# Reading side-chain swaps in a helical minibinder

The target is a putative Se/S carrier protein-like domain-containing protein from Clostridiaceae, possibly just one domain of it: MKGYYIITFINTYEAMKAEKEIINNNINAIVMPTPTYITKSCGISLKIEVDDYEKLSKLIDEKSFSFKNIYLKEEEGFSVIV

The starting binder has 76 residues: SEADRREFYRLIDELEEFLDFLAREGARLKRVDFVRRFLKALEAVAEESGEYEDFDGVLRMILGLLEDLVEEALNQ

Co-folded model of the target and the binder:
Amino acid sequence: MKGYYIITFINTYEAMKAEKEIINNNINAIVMPTPTYITKSCGISLKIEVDDYEKLSKLIDEKSFSFKNIYLKEEEGFSVIV
Amino acid sequence: SEADRREFYRLIDELEEFLDFLAREGARLKRVDFVRRFLKALEAVAEESGEYEDFDGVLRMILGLLEDLVEEALNQ
Repeated sequence: MKGYYIITFINTYEAMKAEKEIINNNINAIVMPTPTYITKSCGISLKIEVDDYEKLSKLIDEKSFSFKNIYLKEEEGFSVIV
Repeated sequence: SEADRREFYRLIDELEEFLDFLAREGARLKRVDFVRRFLKALEAVAEESGEYEDFDGVLRMILGLLEDLVEEALNQ
């Protein structure tokens, strides 16, 4: 299984703004509820392909959108990146 | 719990009805499209993998979505 990134947000407004910015930078983003392996409570997240990480990390470094955390999910588990 | 699962789907149905109402009123809100996509993803996860154990968290999320939609409608 190829890994992917999960970006979490405090509220829907921040998630929507981030999705727009990410998609405007030619990164595929899929809105989804925060996976239960991260938290048992419902939250809003964006799923990002690992192939797009260079573009995504540039946006993160530039602070182009607000977010709560970013996780990397791989076959063996998940870890907090930011 | 089974009661929490029934309440979850009931709230999803109510929110979808509200989105339909907004569409009938001619509202074109960017947030309506986002929320609709989120609800479809939420239903798919609930069908495939199981349940959320924090029902209060789910309620707060759904109420927050409703509040955001009302605010956007008032500010259009």

The target's site combines helical residues (T12, Y13, A15, M16, E19, K20), nonpolar strand residues (V31, M32, P33, I44) and loop residues (I10, N11, T36, C42, G43). All structures and binding effects here are computed, and none was measured experimentally.

Each trial changes the parent, meaning the best design so far, and is compared with it. The first parent is the starting binder, which cannot be placed reliably on the target.

## Trial 1: R37P

R37P, in binder helix 2, is expected to hurt. Neither version has a dependable pose, so contacts cannot explain why. Proline lacks the backbone NH that a helix uses for hydrogen bonding and may distort this one.

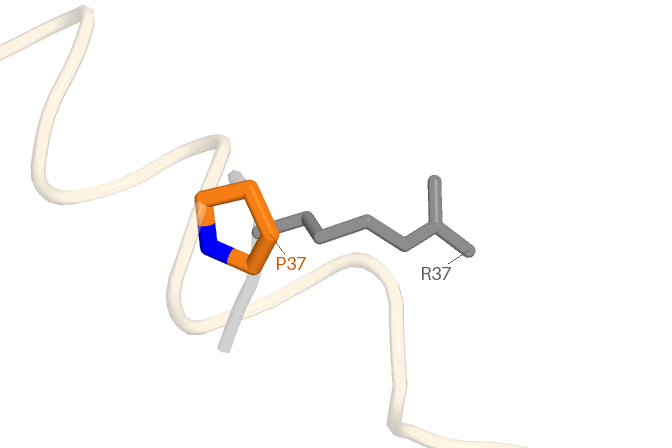
R37P with the old binder laid onto the new pose, old side chain gray and new orange; target residues, blue in other close-ups, are too distant to draw. Throughout, dashed lines are the polar contacts of just the one model drawn; some don't hold up in repeat predictions, and the text doesn't count them.

## Trial 2: F38Y+A41K

The helix 2 pair F38Y+A41K is also expected to hurt. It adds a hydroxyl to an aromatic ring and replaces a methyl group with a long, charged side chain. The binder's placement stays uncertain, and neither swap can be blamed individually.

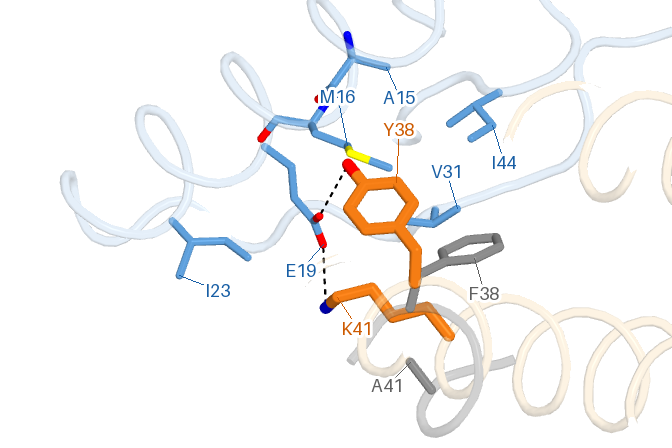
F38Y+A41K with target A15, M16, E19, I23, V31 and I44, the old binder laid onto the new pose.

## Trial 3: F34Y

On its own, F34Y is expected to hurt. Tyrosine keeps the ring at this helix 2 position but makes its tip polar. The hydroxyl may be costly to bury, though there is no trustworthy pose to check that against.

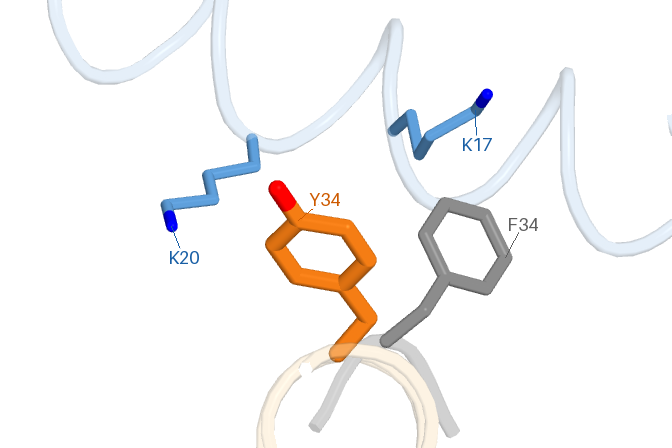
F34Y with target K17 and K20, the old binder laid onto the new pose.

## Trial 4: F38I+Y52Q

Combining F38I in helix 2 with Y52Q in helix 3 is expected to hurt. Both swaps remove aromatic rings, leaving a branched hydrocarbon and a polar amide, respectively. Lost packing is plausible, but the docking is too uncertain to show it.

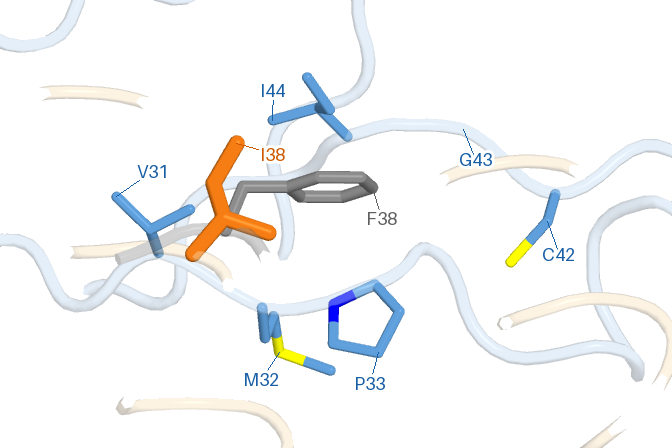
F38I with target V31, M32, P33, C42, G43 and I44.

## Trial 5: R37Y+A41I

R37Y+A41I is expected to hurt as well. On neighboring turns of helix 2, the binder loses a positive charge and gains hydrophobic bulk. The greasier surface still yields no reliable pose, so the cause remains open.

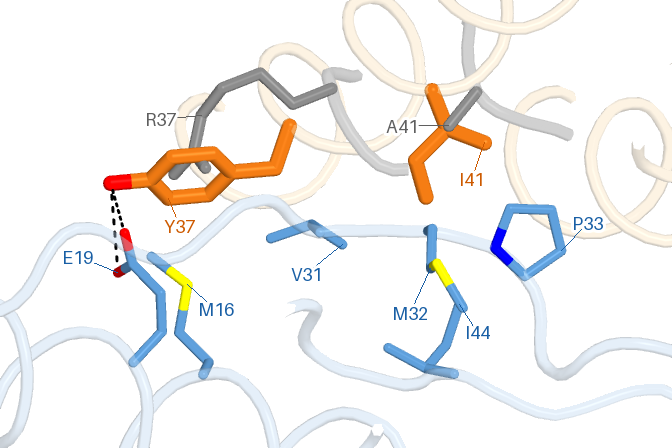
R37Y+A41I with target M16, E19, V31, M32, P33 and I44.

## Trial 6: F38I+V58I

Pairing F38I with V58I, which adds one carbon in helix 3, is expected to hurt. There are no dependable contacts to compare. Both variants carrying F38I fall behind, hinting that the ring matters, although neither isolates that swap.

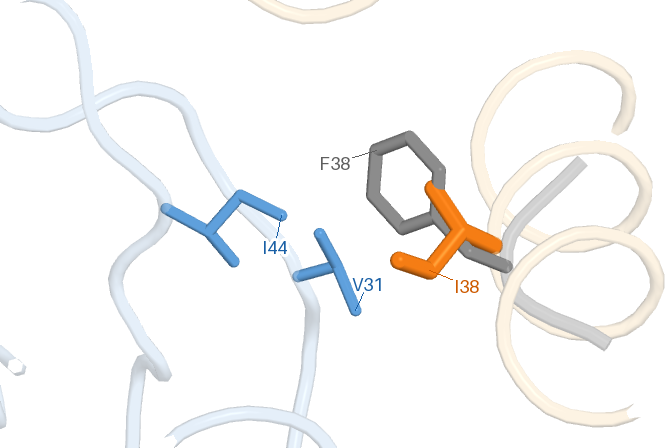
F38I with target V31 and I44, the old binder laid onto the new pose.

## Trial 7: R31V+F34Y

Together, R31V+F34Y in helix 2 are expected to hurt, so the starting binder remains the parent. Valine lacks arginine's reach and charge and is less comfortable in a helix. However, the pose is unresolved and F34Y is already unfavorable alone, so valine's share is unknown.

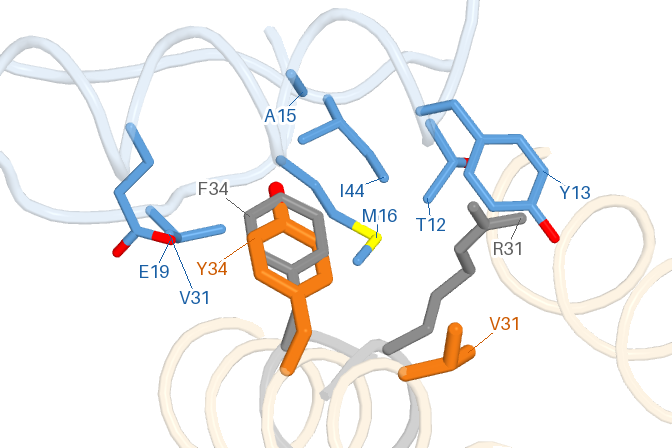
R31V+F34Y with target T12, Y13, A15, M16, E19, V31 and I44.

## Trial 8: D54P+I62Y

D54P+I62Y, both in helix 3, is expected to help, and the pair is carried forward. The binder now has a credible pose, in which its Y62 hydrogen-bonds to target T12.

Binder P54 makes no consistent contact with the target. It sits near the start of the helix, where proline is much better tolerated than in the middle, and could help fix the local backbone shape. Either swap, or both, may account for the gain.

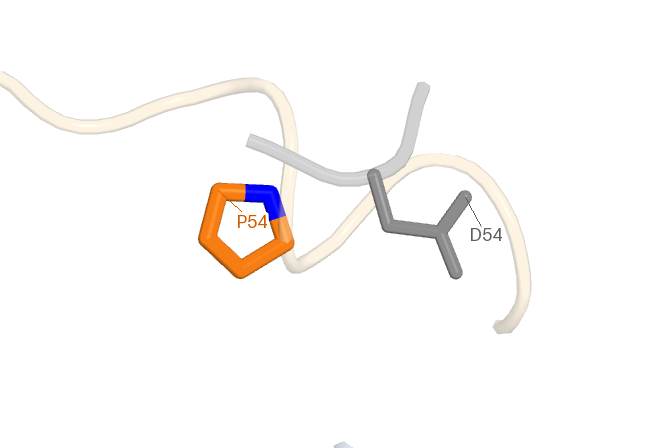
D54P with the old binder laid onto the new pose and no target residue near enough to draw.

## Trial 9: L65E

The single swap L65E is expected to help and joins the parent. Leucine at this helix 3 position has no lasting target contact, whereas glutamate grazes target T12. Binder R31 also comes to rest against T12.

Glutamate may suit a partly exposed interface rim better than leucine, since it can stay hydrated beside polar groups. Its direct contact is light, so that is a tentative explanation.

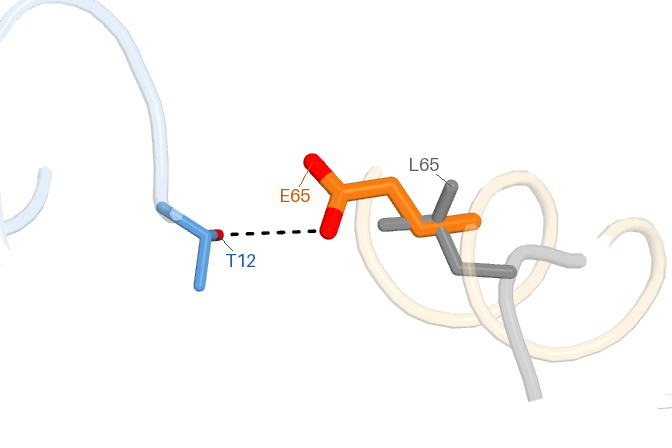
L65E with target T12.

## Trial 10: A41R+F55D

A41R+F55D is expected to hurt badly. In the parent, A41 on helix 2 lies against target M32, and F55 on helix 3 lies against target C42. The variant can no longer be docked reliably.

Both swaps put a charge where a nonpolar group meets a sulfur-containing side chain. Arginine may crowd its spot, and aspartate cannot replace a ring's packing surface, but their effects are not separated here.

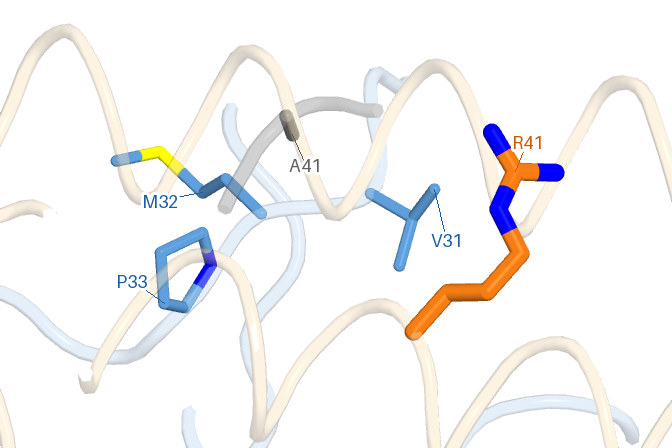
A41R with target V31, M32 and P33, the variant laid onto the parent's pose.

## Trial 11: F55A+M61S

Shortening two helix 3 side chains with F55A+M61S is expected to hurt severely. The parent's F55 covers target C42, while its M61 brushes target T12 and I44. With both trimmed, no convincing pose remains. Lost hydrophobic bulk is a likely cause, whether at the interface or between the binder's own helices.

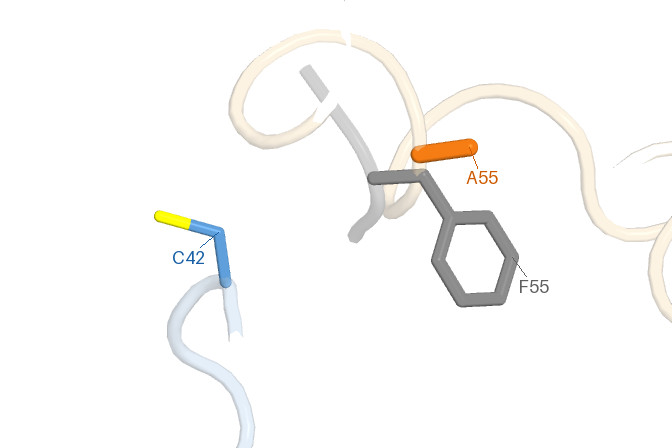
F55A with target C42.

## Trial 12: R37Y+Y62R

R37Y+Y62R is expected to hurt a great deal. In the parent, binder R37 forms a salt bridge with target E19, and binder Y62 rests on target T12 and I44 while hydrogen-bonding to T12.

The variant loses its well-defined placement. Tyrosine cannot supply the charge that pairs with E19, and arginine would bring a charge toward nonpolar I44. Either could be responsible.

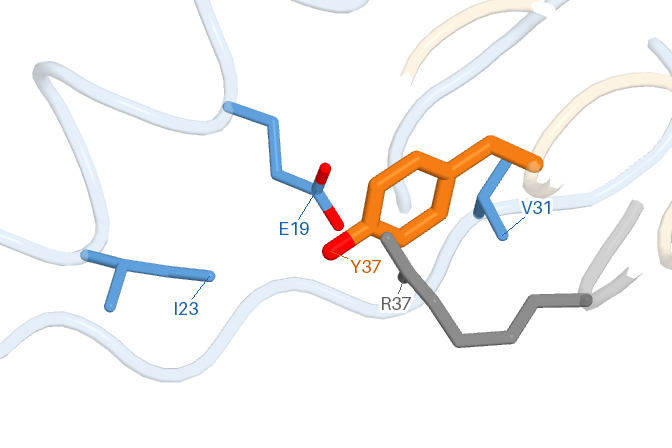
R37Y with target E19, I23 and V31, the variant laid onto the parent's pose.

## Trial 13: L42A

L42A is expected to make little difference and is not kept. Leucine on helix 2 sits against target P33, which alanine only just reaches. Meanwhile, binder F55 gains contact with P33, possibly making up for the smaller side chain.

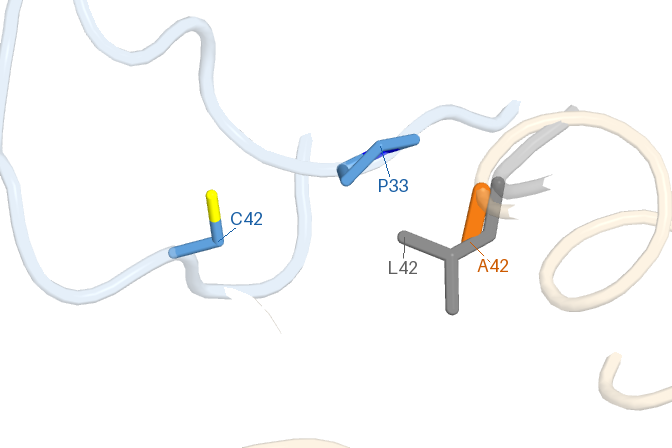
L42A with target P33 and C42.

## Trial 14: K30E

Reversing a helix 2 charge with K30E is expected to neither help nor hurt, so the parent keeps lysine. Binder K30 lies near the similarly charged target K20, and glutamate turns that pairing into a salt bridge.

This looks attractive on paper, and the contacts don't explain the flat result. Water may screen these charges enough that neither the repulsion nor the attraction matters much.

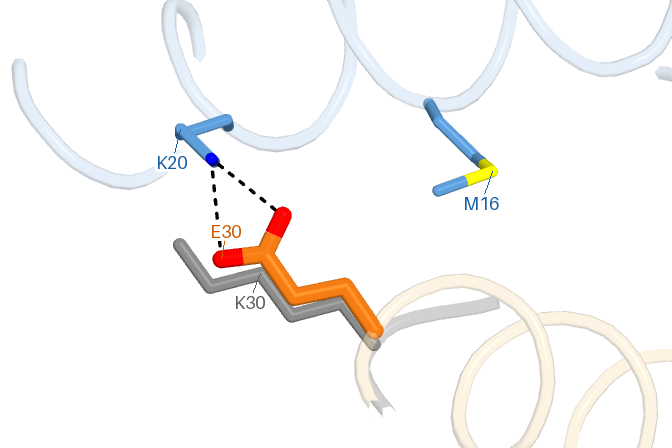
K30E with target M16 and K20.

## Trial 15: Y62I+A73V

Y62I+A73V, both in helix 3, is expected to help greatly, and this variant becomes the parent. Binder position 62 returns to its starting isoleucine, giving up the hydrogen bond to target T12 while still nestling against T12 and I44. Position 73 has no persistent target contact before or after.

Elsewhere, binder R31 gains a hydrogen bond to target T12 and contact with Y13, and binder V35 meets T12. Binder A41 loses touch with target M32. The smaller isoleucine may let helix 2 settle closer around T12, but an indirect contribution from V73 cannot be excluded.

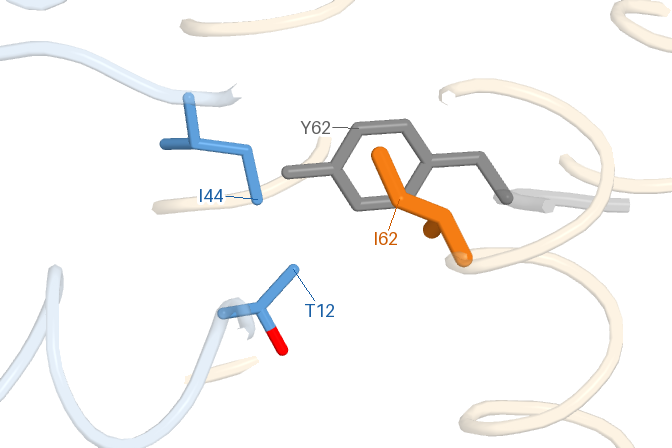
Y62I with target T12 and I44.

## Trial 16: L42A+L63I

On this parent, L42A+L63I is expected to hurt sharply. Alanine again only skims target P33, and binder position 63, in helix 3, has no regular target contact in either form.

The interface shifts: binder A41, V58 and M61 gain contact with target M32, P33 and C42, respectively, while binder R31 and V35 lose their hold on target T12, hydrogen bond included. Since L42A alone is neutral on the earlier parent, the cause could be L63I altering helix packing, a greater need for L42 in this parent, or both.

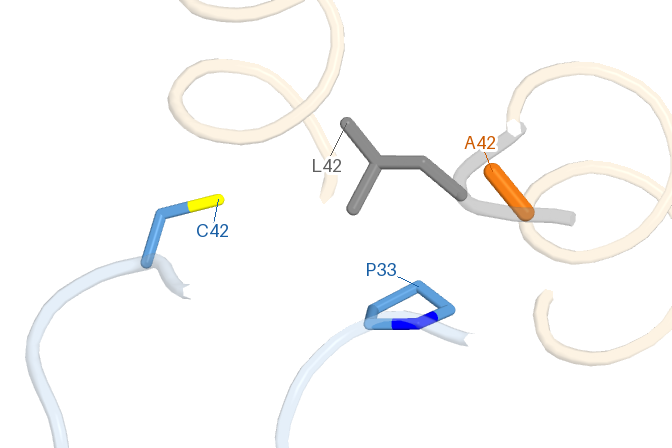
L42A with target P33 and C42.

## Trial 17: F34V+P54I

F34V+P54I is expected to hurt heavily. The parent's F34 reaches across target T12, A15, M16, E19, V31 and I44, whereas its P54 now lightly touches target T36 and C42. The variant has no reliable pose.

Valine is probably too small to fill the ring's place between the target's helix and strands. Removing proline may also alter the start of binder helix 3, so F34V cannot take all the blame.

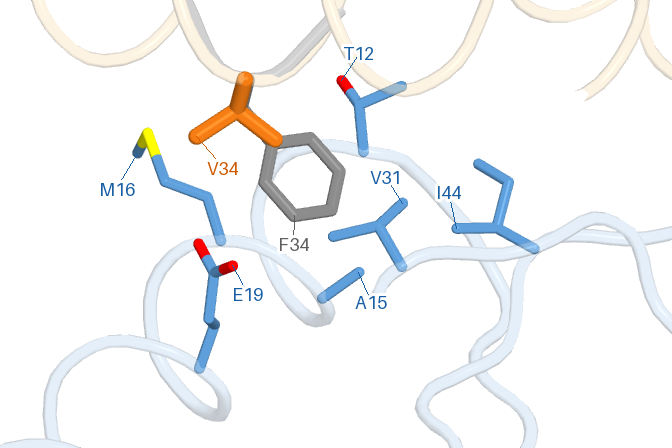
F34V with target T12, A15, M16, E19, V31 and I44, the variant laid onto the parent's pose.

## Trial 18: D13S+F38Y

With D13S+F38Y, binding is expected to stay about the same, and neither swap is kept. Binder position 13, in helix 1, makes no sustained target contact either way. Binder Y38 keeps phenylalanine's contacts with target V31, M32, P33 and I44 and adds a hydrogen bond to the backbone of target G43. That bond may simply repay the cost of taking the hydroxyl out of water.

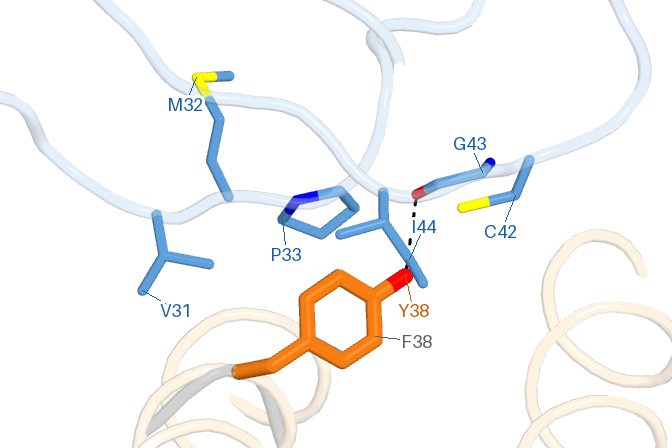
F38Y with target V31, M32, P33, C42, G43 and I44.

## The resulting design

The best-ranked variant comes from trial 15 and differs from the start by D54P+L65E+A73V. It has a confidently modelled interface and is predicted to bind far better than the start.

Its sequence is: SEADRREFYRLIDELEEFLDFLAREGARLKRVDFVRRFLKALEAVAEESGEYEPFDGVLRMILGELEDLVEEVLNQ

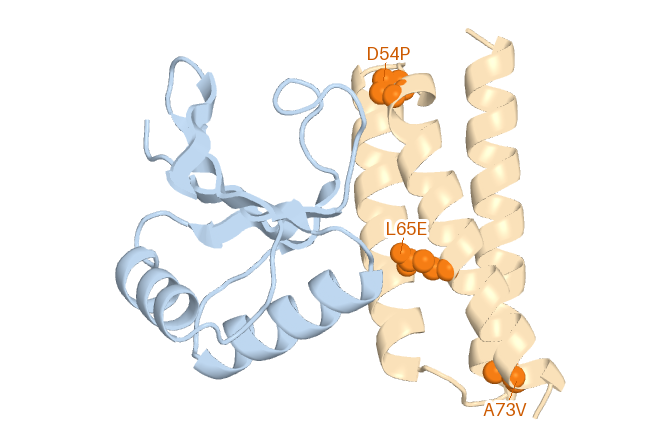
The whole final complex, with the target pale blue, the binder pale orange and side chains that differ from the start as orange spheres.

## What this target wants from a binder

The predictions favor a hydrophobic center presented by binder helices 2 and 3. Binder F34 bridges the target's helix and strands, and F38 covers target V31, M32, P33 and I44. Phenylalanine is preferred at 34, while 38 appears to accept tyrosine too. Around them, binder L42 and V45 meet target P33, F55 and V58 meet target C42, and M61 and I62 meet target I44.

At the rim, they favor side chains that combine packing with polar interactions, especially around target T12. In the final model, binder R31 hydrogen-bonds to T12, binder E65 bonds to both its side chain and backbone, and binder V35 and I62 press against it. A positive residue at binder position 37 complements target E19. Binder P54 and V73 belong to the favored combination, though neither is tested alone.

The predictions disfavor proline within helix 2, combinations that shrink binder F34, F38 or F55, and those that put charges at binder positions 41, 55 or 62. An added salt bridge or hydrogen bond does not guarantee a predicted gain, so preserve the nonpolar center and the fit around target T12 first.